Engineer: The target is bacterial translation initiation factor IF-3: MATAKDVKETVNINERIRAREVRLIDDTGAQLGIVPTSDALRIAKERELDLVEVSPKAVPPVCKIMDYGKYKYQIAKKAQETKKKQTTIQVKEMKLGLKIEEHDLQFKLNHIKDFLKEGNKVKIIVMFRGREILHKDKGQQLAQKIMDNLKDLSNLEQQPKFDGRNIIMIFAPA

The starting design is a 79-residue minibinder: HPMSPEEKARALEEFAQAIVANQEEFQEQVEAIRRAAAEAAGDGDEEELEELMDELLYVIFFNAIPQEILLDAYLEVAQ

Computed backbone of the complex, before any changes:
């Protein structure tokens, strides 16, 4: 149904163009006006390009001189790249205890920075254990320290928010 | 050769109508894909849904470039 071949069969190029006259846009974008289709084909051939019917239902049809193979390749490539970007963006999860020591914090921050540089979002979870939930101000201080460290590499997508016994924040790449 | 006022008016109308016609064809294609996707989702056909996603991406990009060409042509005449 929706393959590149199906699209090719619906687009008229070169000798498949049935109109006797077309409104012609040349390869530089210059408007050559309404010309006989035979003249448009000759110009395209002289420039080693294709005559492509970009608006078949217009009266007269609008045609552009271009490299049709390159045109199709660019469309297919853009579609494939868009699909890959959608499927490769991941949210990496990083859990921290409230009493994390500075050495361990810096180690995890370096990993978080690597994830962001790779184009991933990072969900950071600060966990309160046992009686630590009584010290919510310390959790907010840790969250602020993390935000300050990541400021230049990221956009804060979700501000620190309590979710049960955790503070959750989400960073997106810059 | 500069266009006469009559030639300009005709060209502007033709490019505007061409843009509309291309948009209508695009809308028909997207609606057909939307209906097929709803049916495939109801059937739990994940392979068909992936194929329809590929089709939709291709249709979007295939429509955008002709529309850009027509818009550029319209704006050139209108200057």
């Amino acid at each position: 149904m929706a393959t590149a071949k199906d699209v090719k069969e619906t687009v008229n190029i070169n000798e498949r163009i049935r109109a006797r006259e077309v409104r012609l846009i040349d390869d530089t974008g210059a408007q050559l006006g309404i010309v006989p289709t035979s003249d448009a084909l000759r110009i395209a051939k002289e420039r080693e390009l294709d005559l492509v019917e970009v608006s078949p239902k217009a009266v007269p049809p609008v045609c552009k001189i271009m490299d049709y193979g390159k045109y199709k390749y660019q469309i297919a490539k853009k579609a494939q790249e868009t699909k890959k970007k959608q499927t490769t963006i991941q949210v990496k999860e990083m859990k921290l205890g409230l009493k994390i020591e500075e050495h361990d914090l810096q180690f995890k921050l370096n990993h978080i920075k690597d994830f962001l540089k790779e184009g991933n979002k990072v969900k950071i979870i600060v966990m309160f254990r046992g009686r630590e939930i009584l010290h919510k101000d310390k959790g907010q201080q840790l969250a602020q320290k993390i935000m300050d460290n990541l400021k230049d590499l990221s956009n804060l997508e979700q501000q620190p928010k309590f979710d049960g016994r955790n503070i959750i924040m989400i960073f997106a790449p810059a | 050769h500069p266009m006469s006022p009559e030639e300009k008016a005709r060209a502007l109308e033709e490019f505007a109508q061409a843009i509309v016609a291309n948009q209508e064809e695009f809308q028909e294609q997207v609606e057909a894909i939307r209906r097929a996707a709803a049916e495939a989702a109801g059937d739990g056909d994940e392979e068909e849904l992936e194929e329809l996603m590929d089709e939709l991406l291709y249709v979007i990009f295939f429509n955008a470039i002709p529309q850009e060409i027509l818009l550029d042509a319209y704006l050139e005449v209108a200057q």

Where do they meet?

Analyst: Two binder helices cover a target sheet bearing Arg23, Ile25, Val54, Ser55 and Val62. The second also follows the target helix from Tyr71 to Lys83. All structures and outcomes here are computed, not measured. Each trial mutates the best binder so far, called the reference.

Engineer: What does Q29R do? Gln29, on helix 1, has no lasting target contact.

Analyst: Predicted affinity is about level, so the reference stays. The arginine reaches target Val7, apparently to little benefit.

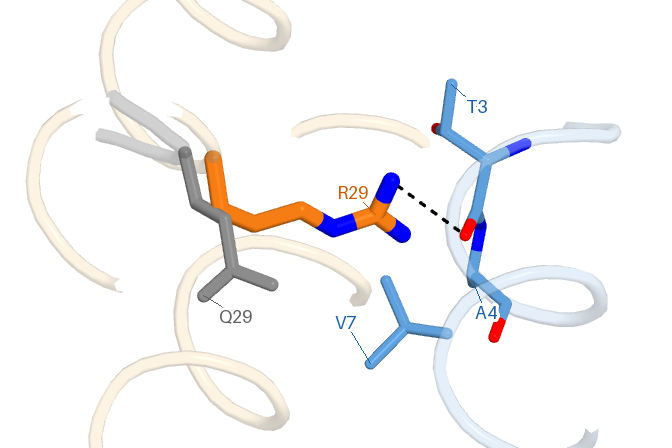
Q29R, with the old side chain gray, the new one orange, and target Thr3, Ala4 and Val7 blue. Throughout, dashed lines are the polar contacts of just the one model drawn; the discussion ignores those that don't recur across predictions.

Engineer: And L57Y, on helix 2? The leucine rests against target Ala79, Thr82 and Lys83.

Analyst: The predicted effect is neutral, and leucine stays. Tyrosine keeps those partners and adds target Gln86, suggesting room for bulk but little reward.

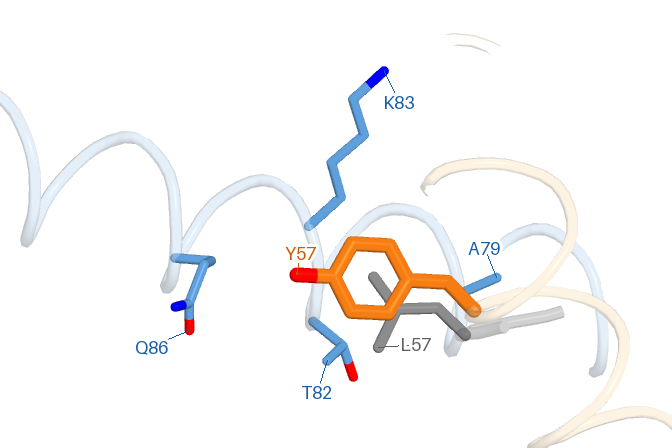
L57Y beside target Ala79, Thr82, Lys83 and Gln86.

Engineer: What about F15N/E55D? Phe15, on helix 1, sits among target Arg23, Ile25, Gln31 and Val62, while Glu55, on helix 2, grazes target Met1.

Analyst: Predicted affinity falls sharply, and the pair is dropped. No reliable pose emerges. Losing the ring that covers the sheet is a likely cause, though neither mutation is tested alone.

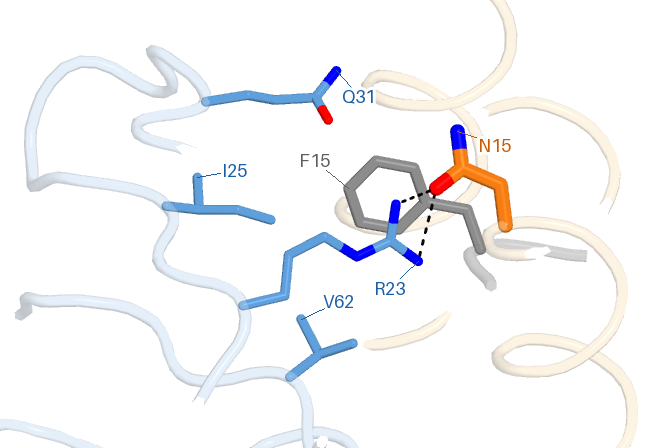
F15N among target Arg23, Ile25, Gln31 and Val62.

Engineer: How does N22Q/I65N fare? Asn22, on helix 1, hydrogen-bonds to target Ser55 and the Val54 backbone. Ile65, on helix 2, lies against target Tyr71 and Ile75.

Analyst: The predicted effect is negative, so neither is kept. The pose becomes uncertain. Glutamine may be too long for those hydrogen bonds, or asparagine too polar for the hydrophobic patch.

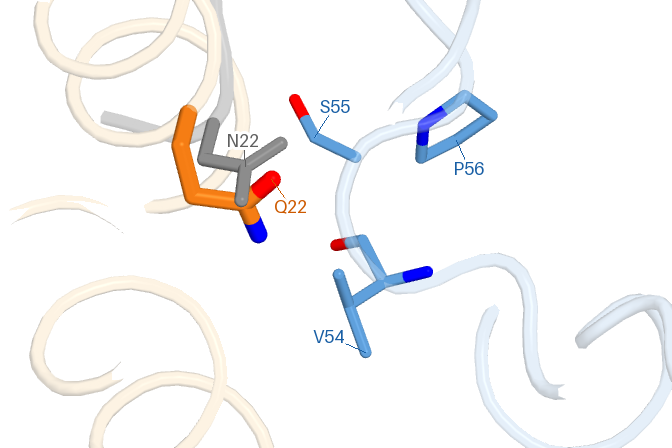
N22Q near target Val54, Ser55 and Pro56.

Engineer: And A11K/L57E? Ala11, on helix 1, skims target Arg23, and Leu57 meets target Ala79, Thr82 and Lys83.

Analyst: Predicted affinity falls steeply, and the reference stands. With no dependable pose, the reasons are guesses: lysine may repel target Arg23, and glutamate may lack the nonpolar surface that leucine and tyrosine share.

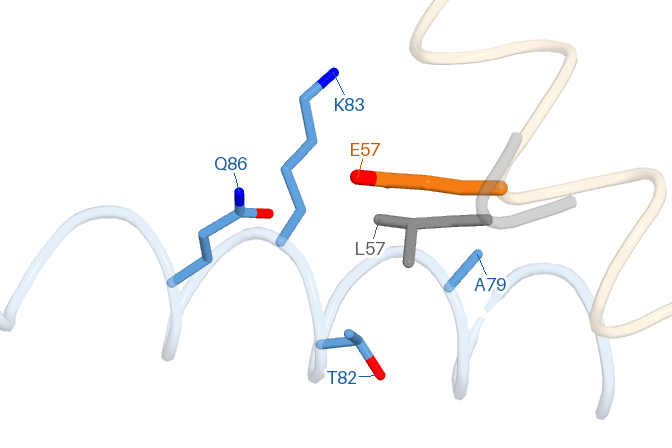
L57E beside target Ala79, Thr82 and Lys83.

Engineer: What about E14M/P66N? Glu14, on helix 1, forms a salt bridge with target Arg23. Pro66, on helix 2, touches target Val54.

Analyst: Predicted affinity rises, and this becomes the reference. Methionine trades the salt bridge for contact with target Ile34 and Pro60. Asparagine still touches target Val54 and hydrogen-bonds to its backbone and to target Tyr71. Satisfying those polar groups could explain the gain, but the two contributions cannot be separated.

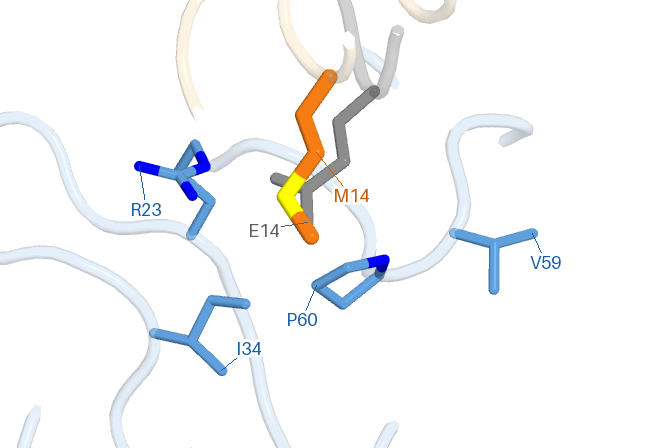
E14M near target Arg23, Ile34 and Pro60.

Engineer: And A11T/A73L? Ala11 lies at the fringe of target Arg23, and Ala73, on helix 2, contacts target Ile25.

Analyst: The predicted effect is negative, so both alanines stay. Threonine makes only glancing contact. Leucine keeps target Ile25 and engages Gln31, which loses contact with binder Val77. Crowding is possible, but the contacts give no clear explanation.

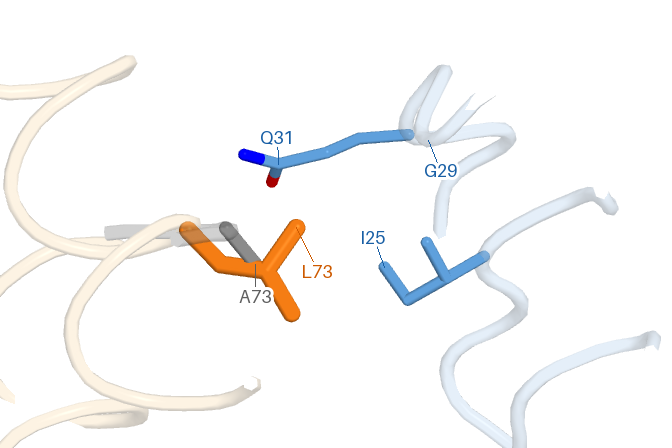
A73L beside target Ile25, Gly29 and Gln31.

Engineer: What does A18V do? The backbone of this helix 1 alanine hydrogen-bonds to target Ser55.

Analyst: Predicted affinity falls a long way, and valine is rejected. It touches target Val62, but the hydrogen bond disappears, and binder Phe15 loses target Arg23 and Gln31. The branched side chain probably displaces a closely seated helix.

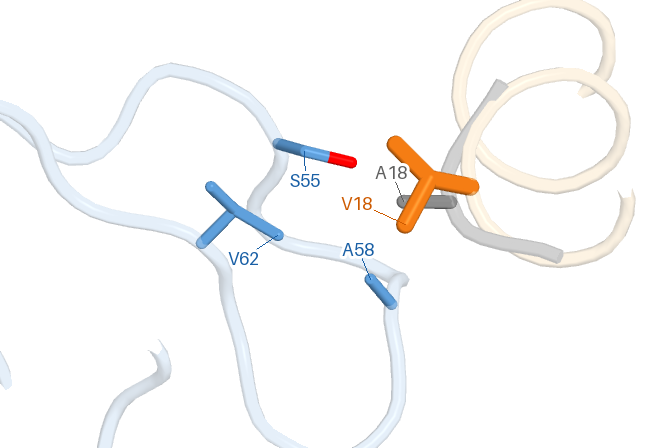
A18V near target Ser55, Ala58 and Val62.

Engineer: How about Y58F/A73W? Tyr58, on helix 2, contacts target Val7, Lys8 and Ile75, and Ala73 meets target Ile25.

Analyst: The predicted effect is strongly negative, leaving the reference unchanged. Phenylalanine keeps tyrosine's partners. Tryptophan spreads onto target Arg23, Gln31 and Val62, all of which binder Phe15 loses. That suggests two rings competing for one patch, although the missing hydroxyl could also matter.

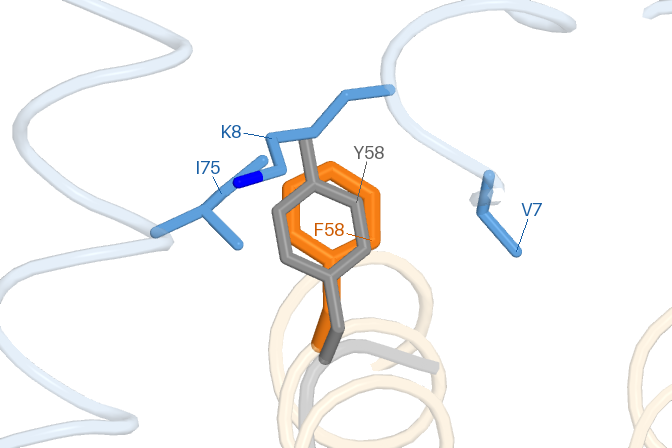
Y58F beside target Val7, Lys8 and Ile75.

Engineer: And L70Y? This helix 2 leucine lies against target Ser55 and Val62.

Analyst: Predicted affinity falls sharply, so leucine stays. The binder cannot be placed reliably. A longer, rigid ring may not fit against the sheet.

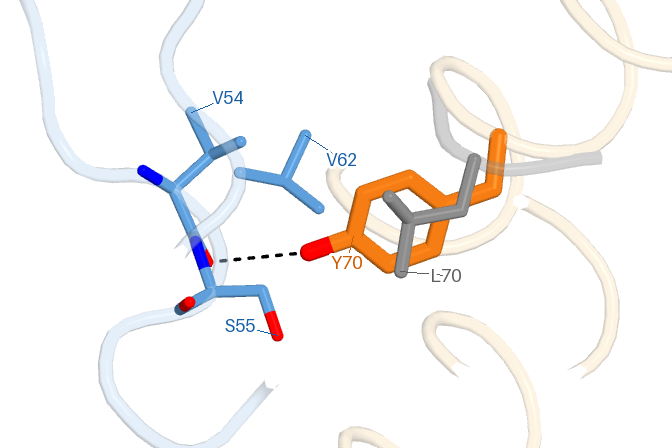
L70Y near target Val54, Ser55 and Val62.

Engineer: What about F62Y/N66Y? Phe62, on helix 2, touches target Val11, Tyr71 and Ile75. Asn66 hydrogen-bonds to target Val54 and Tyr71.

Analyst: There is a large negative predicted effect, and both are discarded. No trustworthy pose remains. Plausible causes are a buried hydroxyl at binder position 62, or extra bulk and broken hydrogen bonds at 66.

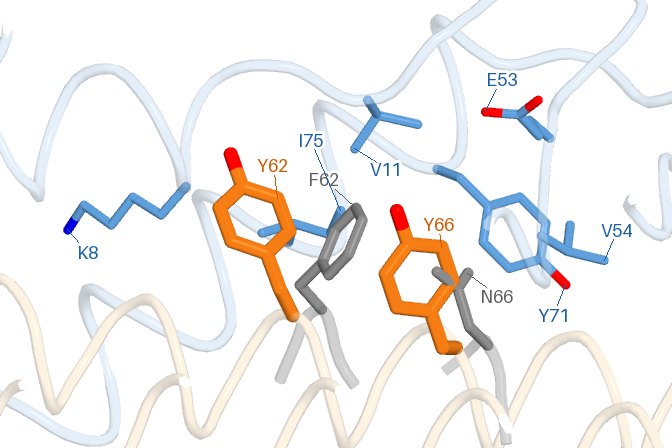
F62Y/N66Y among target Val11, Val54, Tyr71 and Ile75.

Engineer: And E76I? Glu76, late in helix 2, brushes the target loop from Gly29 to Gln31.

Analyst: Predicted affinity hardly moves, and glutamate stays. Isoleucine only grazes target Gly29, so the position seems peripheral.

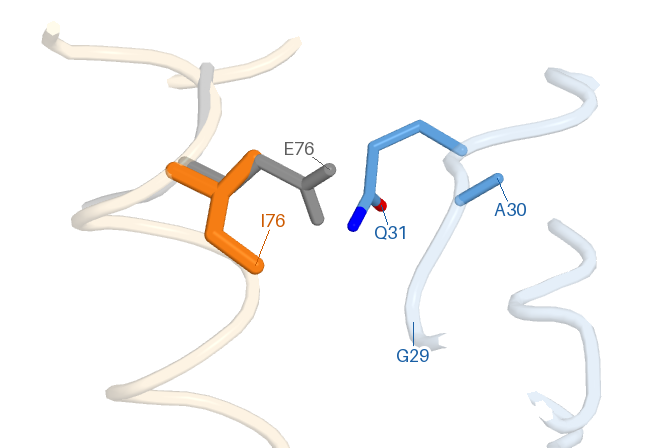
E76I beside target Gly29, Ala30 and Gln31.

Engineer: What does F62M do to the ring's site against target Val11, Tyr71 and Ile75?

Analyst: The predicted effect is positive, and Met62 joins the reference. It contacts target Val7 and Ile75, and binder Val59 now reaches Val7 too. A flexible hydrophobic chain may let these surfaces settle together better than a ring does.

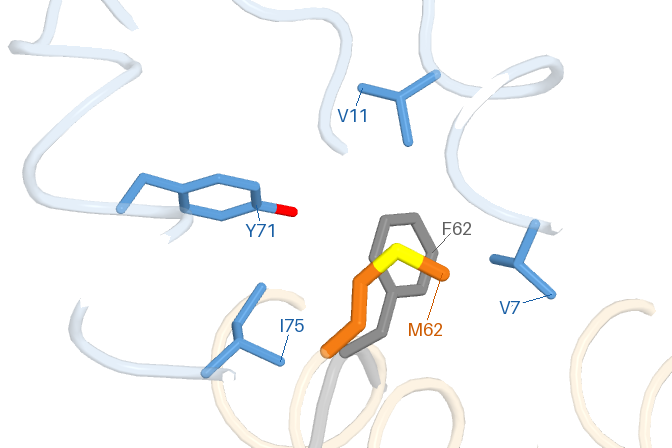
F62M among target Val7, Val11, Tyr71 and Ile75.

Engineer: And F15Y? In this reference, Phe15 touches target Arg23, Gln31 and Val62.

Analyst: Predicted affinity holds roughly steady, so phenylalanine stays. Tyrosine keeps those contacts and hydrogen-bonds to target Gln31, while binder Met62 loses target Val7. The new bond may merely repay the cost of taking the hydroxyl out of water.

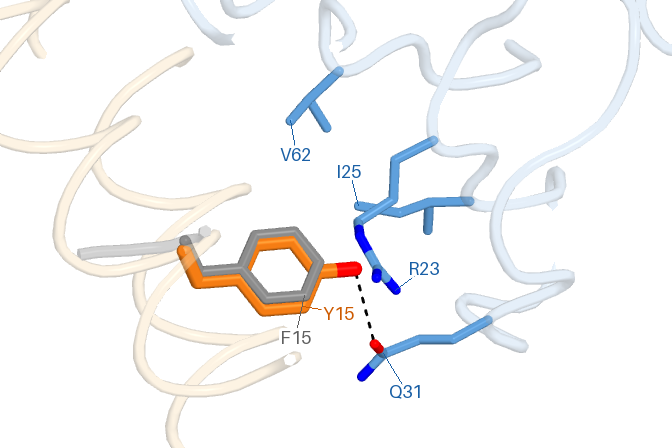
F15Y among target Arg23, Ile25, Gln31 and Val62.

Engineer: How about M14D? The methionine rests on target Arg23, Ile34 and Pro60.

Analyst: Predicted affinity rises, making this the reference. Aspartate forms a salt bridge with target Arg23, although binder Arg10 again sits near that like charge. Charge pairing seems worth more here than nonpolar contact. The original glutamate also made this bridge, and the two acids are never compared directly.

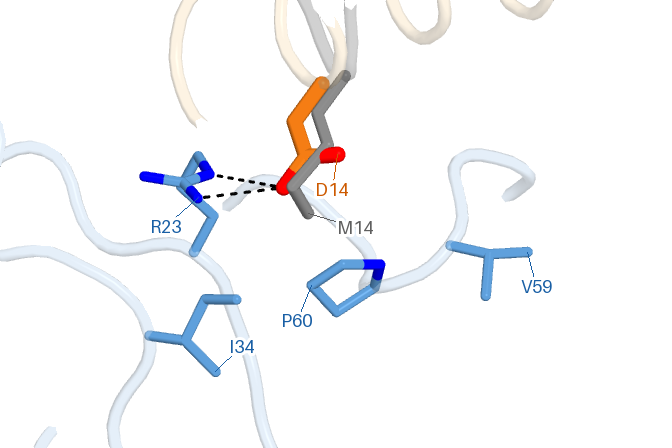
M14D near target Arg23, Ile34 and Pro60.

Engineer: And F61G? Phe61, on helix 2, covers target Lys78, Ala79 and Thr82.

Analyst: The predicted effect is neutral, and the reference stands. Glycine scarcely reaches the target, and binder Glu50 loses its bridge to target Lys83. Binder Ile65 and Ile69 gain target Gln74 and Met66, respectively, which may compensate, or the ring may simply contribute little.

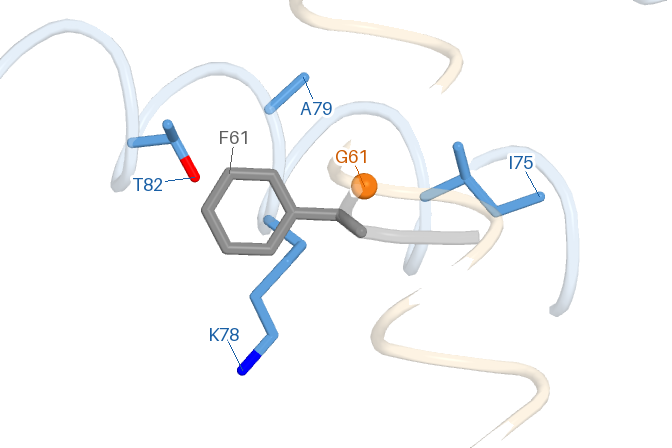
F61G beside target Lys78, Ala79 and Thr82.

Engineer: What about F15Y with Asp14 present? Phe15 now contacts target Arg23, Ile25, Gln31 and Val62.

Analyst: Predicted affinity is essentially unchanged, and tyrosine is not adopted. It preserves those contacts and again hydrogen-bonds to target Gln31, which binder Val77 stops touching. The ring appears to matter more than the hydroxyl.

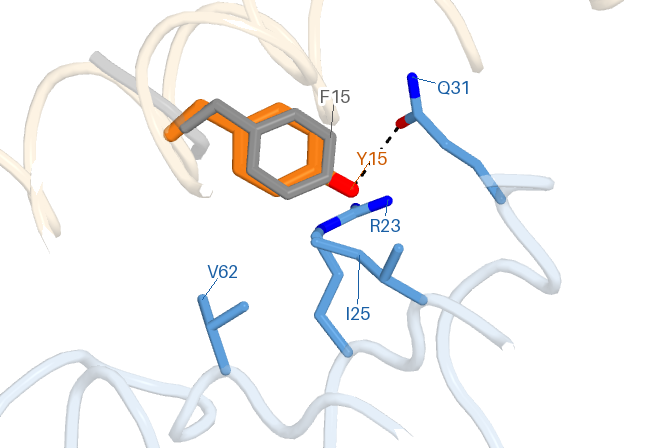
F15Y beside target Arg23, Ile25, Gln31 and Val62.

Engineer: Which design comes out best?

Analyst: The one carrying E14D/F62M/P66N, with a confidently modelled interface and predicted affinity far above the start: HPMSPEEKARALEDFAQAIVANQEEFQEQVEAIRRAAAEAAGDGDEEELEELMDELLYVIFMNAINQEILLDAYLEVAQ

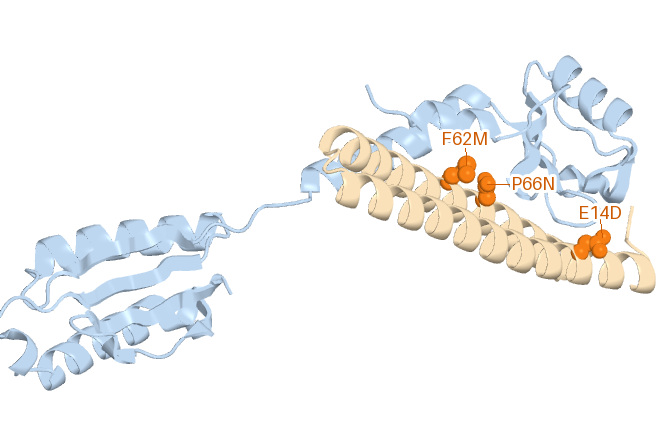
The final complex, with the target pale blue, the binder pale orange and the side chains of E14D/F62M/P66N as orange spheres.

Engineer: So what does this target want from a binder?

Analyst: On binder helix 1, the predictions favor aspartate at 14 facing target Arg23, an aromatic ring at 15 and a small alanine at 18. On helix 2, they favor flexible methionine at 62 and leucine at 70. Evidence from paired mutations is less certain, but supports hydrogen-bonding asparagines at 22 and 66, nonpolar surface at 57 and 65, and alanine at 73.

The substitutions tried at binder positions 29, 61 and 76 make little predicted difference. The predictions argue against making the hydrophobic contacts small and polar or charged, and against adding bulk close to the sheet, at binder positions 18, 70 and probably 73.